The target is a transposase IS200-like domain-containing protein from a Dehalococcoidia bacterium, possibly just one domain of it.

Target sequence: MALYHVWFATKRRKWLLQGEVGEAATELIVAVAKEKNINLMECKTVVDHVHLLIAVADRTHLSKAMNLLKGATSRGLFQRFPDLKLDAGLNSFWQHRYAAKVVPETAAASVGQYIRTQWERLDRYER

Starting binder, a nanobody: DVQLVESGGGLVQPGGSLRLSCAASESISSTDNMAWYRQGPGEQRELVAVIFSNGNPWYADSVKGRFTISRDNAKNMVYLLMSNLRPEDTAVYYCNRFSRDPWGQGTQVTVSS

The site spans the target's first residues, M1 to L3, a loop and strand from N37 to E42, the strand residues L53 and A55, and a helical face from E105 to R116. Numbering is sequential along each chain and follows no antibody scheme. Every structure here, like every gain, loss or lack of change, is a computational estimate rather than a measurement.

## Design 1: W58Y

Binder W58, in CDR2, rests against target M1, L3 and E105. Substituting tyrosine is predicted to be beneficial, and this becomes the working design. The smaller ring still meets M1 and L3, and a new hydrogen bond to E105 may explain the gain.

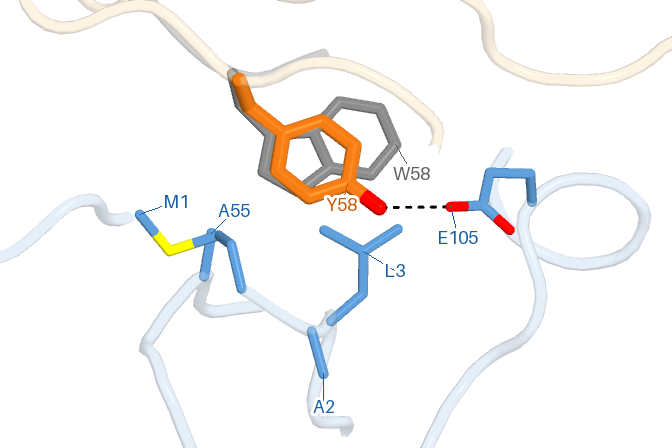
W58Y near target M1, L3 and E105, with the old side chain gray, the new one orange and target residues blue. Throughout, dashed lines are the polar contacts of just the one model drawn; the text follows the consensus of the predictions, so the two can differ.

## Design 2: F52Y, N54D, F98Y, R100N

In CDR2, F52 contacts target N39, L40, M41 and A55, while N54 hydrogen-bonds to target N37 and N39. In CDR3, F98 contacts target M41, E42, L53 and G112, and R100 lies against target R116. The combination is predicted to be strongly deleterious. No reliable complex emerges, and no single substitution can be blamed.

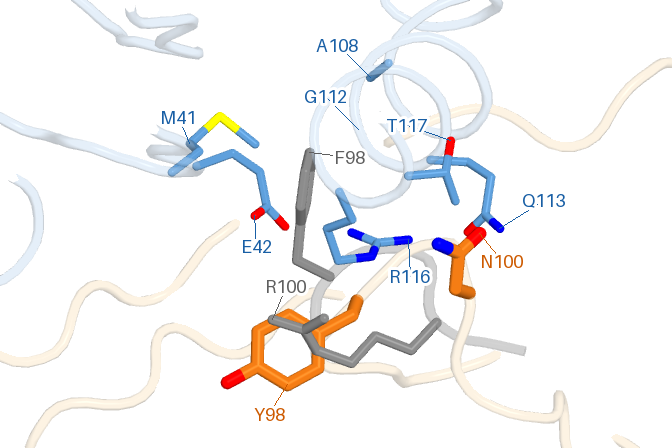
F98Y and R100N, overlaid on the earlier pose, near target M41, E42 and R116.

## Design 3: S99A

Binder S99, in CDR3, hydrogen-bonds to target R116 and the backbone of A109. Alanine is predicted to be neutral, so the working design stands. Contact with A109 and the main-chain bond to R116 survive, suggesting that the hydroxyl is dispensable.

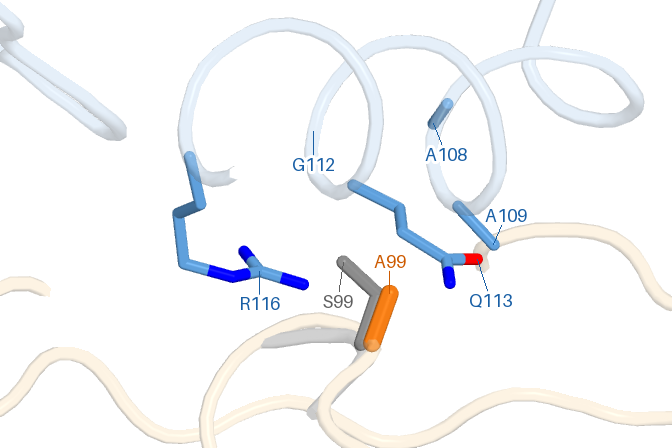
S99A beside target A109 and R116.

## Design 4: F52I

Binder F52 covers target N39, L40, M41 and A55. Isoleucine is predicted to be severely damaging. The binder has no dependable pose, perhaps because this version of the interface relies on the ring's broad surface.

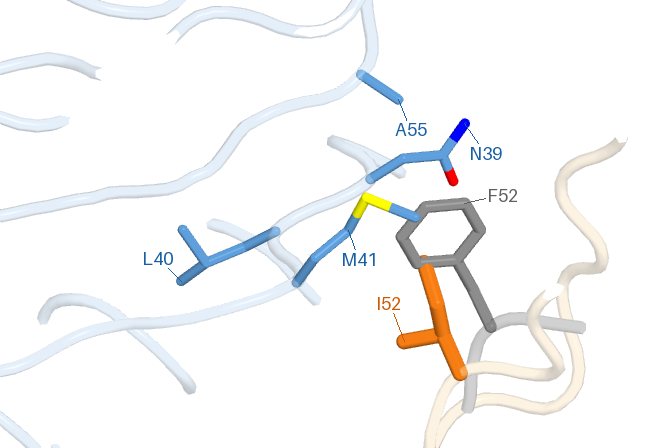
F52I among target N39, L40, M41 and A55.

## Design 5: F52L

Leucine replaces the same binder ring over target N39 to M41 and A55. The effect is predicted to be highly deleterious, with no convincing placement. In this background, hydrophobicity alone appears insufficient.

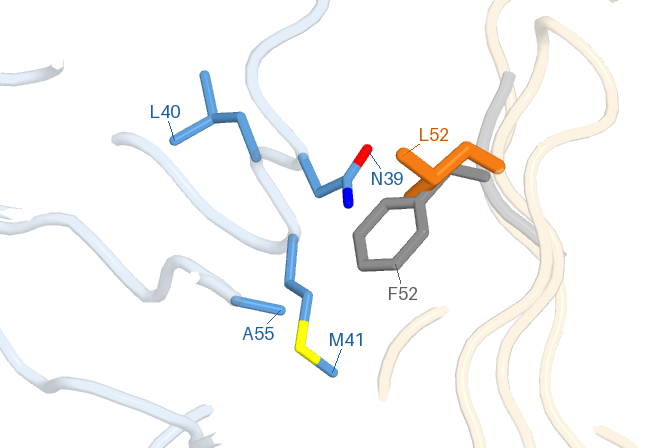
F52L, overlaid on the earlier pose, near target N39, M41 and A55.

## Design 6: N56D

Binder N56, in CDR2, hydrogen-bonds to target N37 and N39. Aspartate is predicted to be damaging. Only the N39 bond remains, plausibly because a carboxylate cannot donate hydrogen bonds as an amide does. Elsewhere, the binder gains contact with target A2 but loses some with L40, A109 and G112.

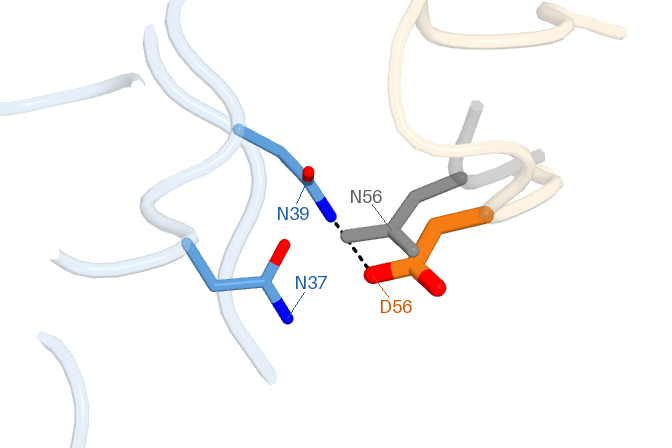
N56D beside target N37 and N39.

## Design 7: Y58W, S99A, R100Y, D101S

Binder Y58 bonds to target E105, S99 bonds to A109 and R116, R100 sits near the like-charged R116, and D101 grazes Q113. Together the substitutions are predicted to be advantageous, giving a new working design.

Binder W58 lies against target M1, L3 and E105, A99 reaches G112, Y100 rests on R116, and F98 gains A108. S101 still only brushes target Q113. Relief of charge repulsion is a plausible contributor, though this comparison cannot apportion credit.

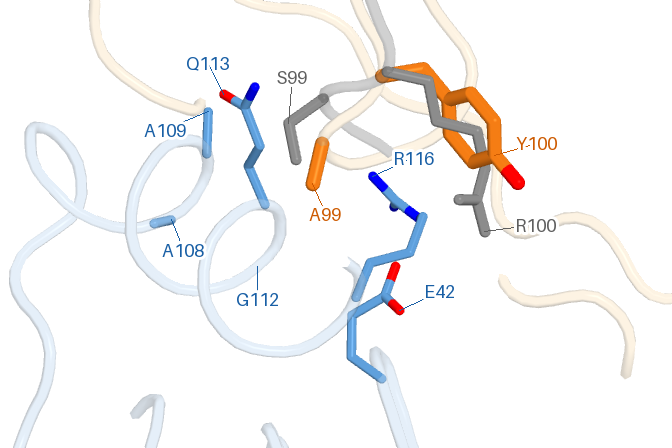
S99A and R100Y near target A109, G112 and R116.

## Design 8: F98W

Binder F98 nestles among target M41, E42, L53 and A108. Tryptophan is predicted to be strongly deleterious. It keeps those neighbors and even adds a hydrogen bond to E42, so the contacts do not explain the loss.

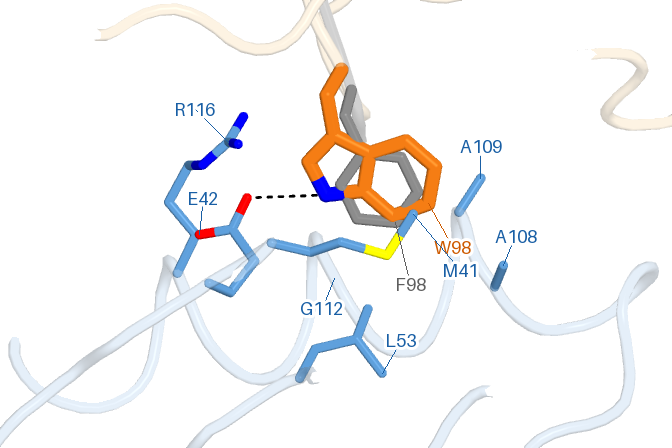
F98W among target M41, E42, L53 and A108.

## Design 9: S53P, W58Y, A99S, Y100R

Binder S53, in CDR2, has no consistent partner. W58 touches target M1, L3 and E105, A99 touches A109 and G112, and Y100 touches R116. This set is predicted to be damaging.

Binder Y58 bonds to target E105 and reaches A55, while P53 has no steady contact either. S99 loses target G112, R100 brings back like charge near R116, and binder N33 loses its bond to the target L40 backbone. Any of these last changes could contribute.

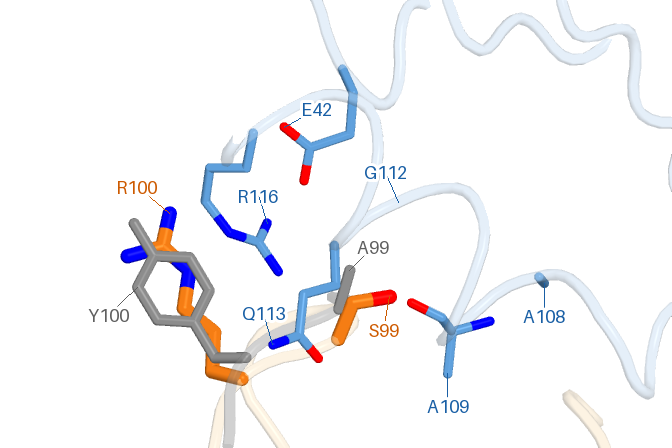
A99S and Y100R near target A109, G112 and R116.

## Design 10: N33R, F52R, N56Y, A99L

Binder N33, in CDR1, bonds to the target L40 backbone. F52 touches target N39 and M41, N56 bonds to N37 and N39, and A99 meets A109 and G112. These replacements are predicted to be severely deleterious, and yield no credible complex. Crowding or a buried charge could be responsible, but neither is tested separately.

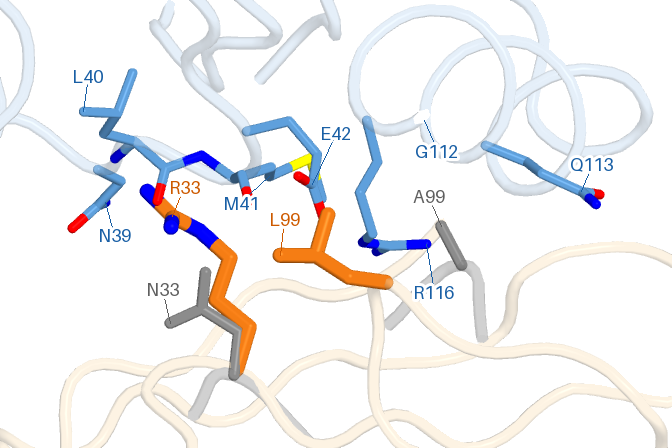
A99L and N33R, overlaid on the earlier pose, near target L40, G112 and R116.

## Design 11: A99G

Binder A99 fits against target A109 and G112, its backbone bonded to R116. Glycine is predicted to be highly damaging, and the pose becomes uncertain. Since serine and alanine were interchangeable earlier, a small side chain may be needed to fill the space or stiffen the loop.

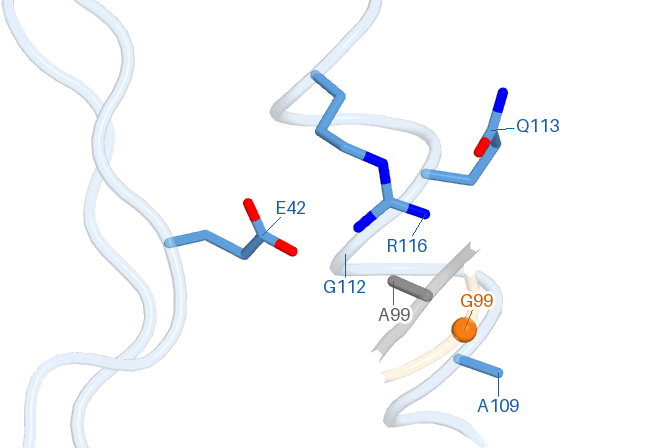
A99G near target A109, G112 and R116.

## Design 12: N33S, N54T, F98Y, Y100R

Binder N33 and N54 bond to the target L40 backbone and N39, respectively. F98 occupies the patch around target M41 and L53, and Y100 covers R116. Changing them together is predicted to be strongly deleterious. No trustworthy pose remains to reveal the cause.

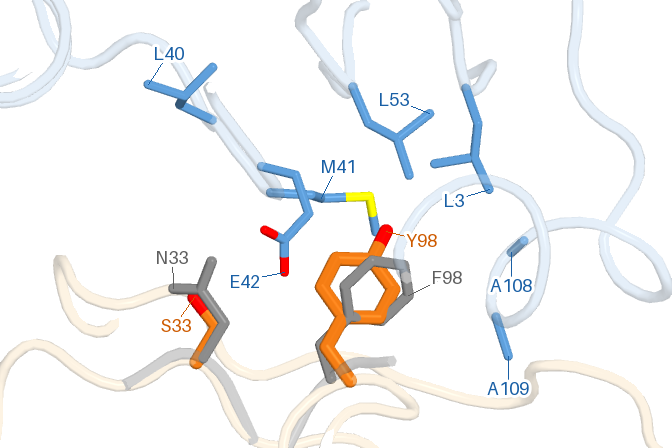
F98Y and N33S, overlaid on the earlier pose, near target L40, M41 and L53.

## Design 13: Y100R

Binder Y100 lies along target R116. Arginine here is predicted to be severely damaging. It still touches R116, but binder F98 loses target A108 and A99 loses G112. An uncharged ring probably suits this cationic neighbor better and helps seat CDR3. This isolates tyrosine's value in the current background, although the milder loss in design 9 suggests that context matters.

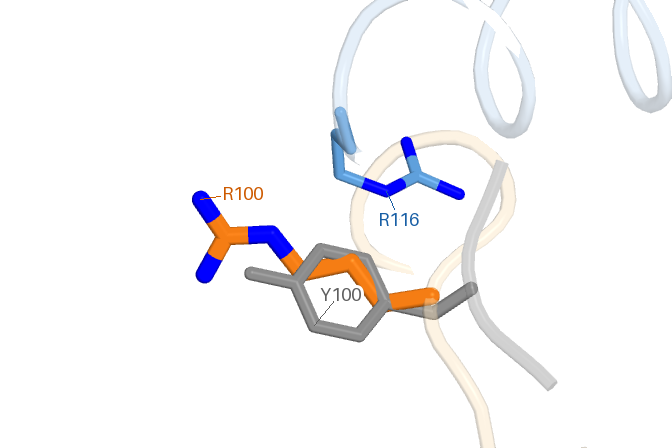
Y100R beside target R116.

## Design 14: F98L

Binder F98 contacts target M41, E42, L53 and A108. For leucine, the change is predicted to be highly deleterious, with no reliable binding arrangement. Because the larger tryptophan also fared poorly, this patch probably selects for phenylalanine's size and shape.

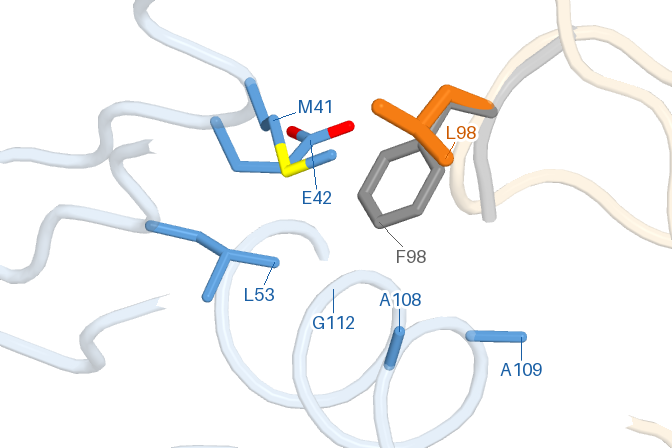
F98L, overlaid on the earlier pose, near target M41, L53 and A108.

## Design 15: F52I

Binder F52 now touches target N39 and M41. Isoleucine is predicted to be beneficial, and joins the working design. It keeps both neighbors, while binder N33 loses its bond to target L40 and N56 no longer presses against target N39, so the contacts leave the gain unexplained.

The same substitution was severely damaging in design 4. The backgrounds differ at binder positions 58, 99, 100 and 101, and those changes may have made the ring unnecessary.

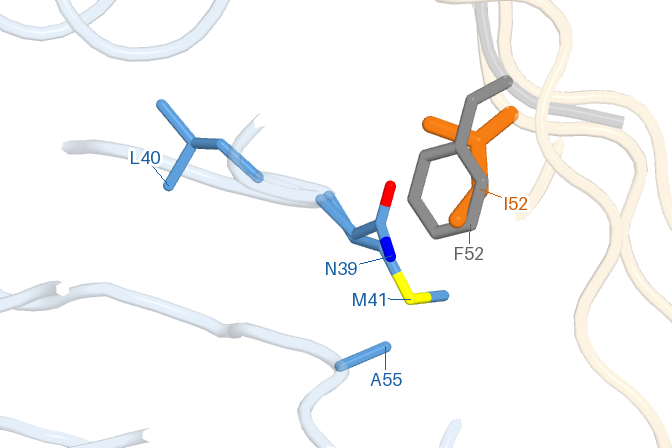
F52I near target N39, L40, M41 and A55.

## Design 16: Y100P

Binder Y100 rests on target R116. Proline is predicted to be strongly damaging. It leaves R116 and merely skims Q113. Despite new hydrogen bonds elsewhere, binder framework residues E46 and L47 lose interactions around target E105 and T106. A constrained CDR3 lacking its aromatic ring may shift the whole binder.

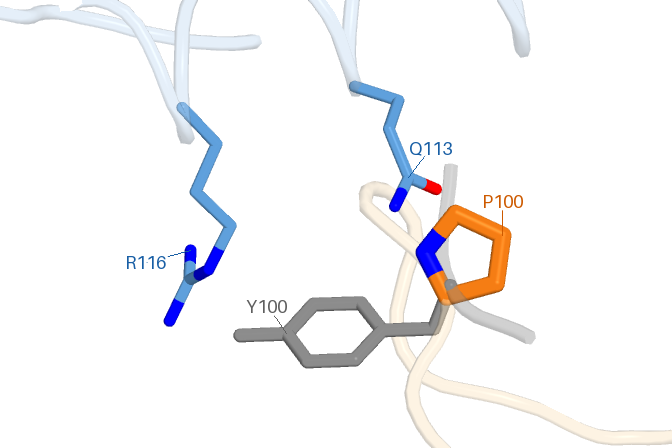
Y100P near target Q113 and R116.

## Design 17: N33W, P57S, W58Y, F98V

Binder N33 now bonds to the target M41 backbone. In CDR2, P57 grazes target M1 and W58 contacts M1, L3 and E105, while F98 fills its patch by target L53. The group is predicted to be severely deleterious, with no well-defined complex. Shrinking F98 is a suspect, given design 14, but is not isolated here.

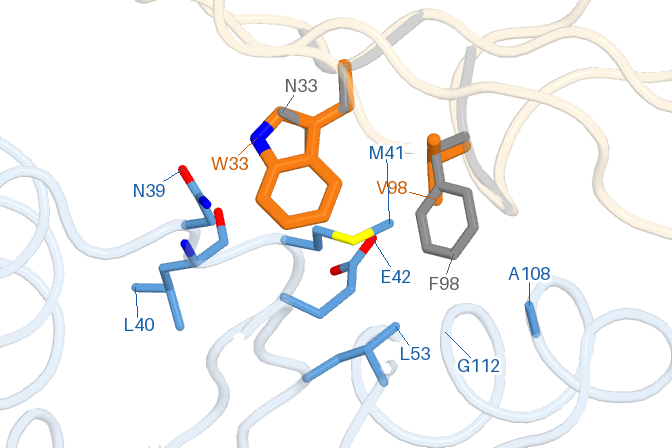
F98V and N33W, overlaid on the earlier pose, near target M41, E42 and L53.

## What this target asks of a binder

The best overall is design 15, carrying F52I, S99A, R100Y and D101S. It is predicted to be far better than the start, with a confidently modelled interface.

Final sequence: DVQLVESGGGLVQPGGSLRLSCAASESISSTDNMAWYRQGPGEQRELVAVIISNGNPWYADSVKGRFTISRDNAKNMVYLLMSNLRPEDTAVYYCNRFAYSPWGQGTQVTVSS

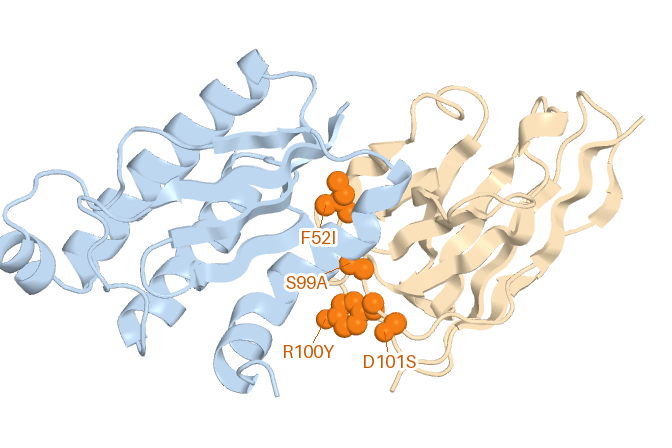
The final complex, with the target pale blue, the binder pale orange and side chains that differ from the start as orange spheres.

In CDR3, the predictions favor phenylalanine at 98 against target M41, E42, L53 and A108, a small side chain at 99 against A109 and G112, and tyrosine at 100 against R116. Serine at 101 is carried along without a separate test.

In CDR2, they favor an aromatic residue at 58 beside target M1, L3 and E105, and asparagine at 56 facing N37 and N39. Position 52 suits a hydrophobic residue over target M41: phenylalanine in the earlier background, isoleucine in the later one. Binder N33 and N54 also supply hydrogen bonds, and framework residues Y37, Q44, E46, L47 and A60 meet the target helix, but none was varied alone.

The predictions argue against tryptophan or leucine at binder position 98, glycine at 99, arginine or proline at 100, and aspartate at 56. They also favor judging each substitution in its current background, since the same change can hurt one design and help another.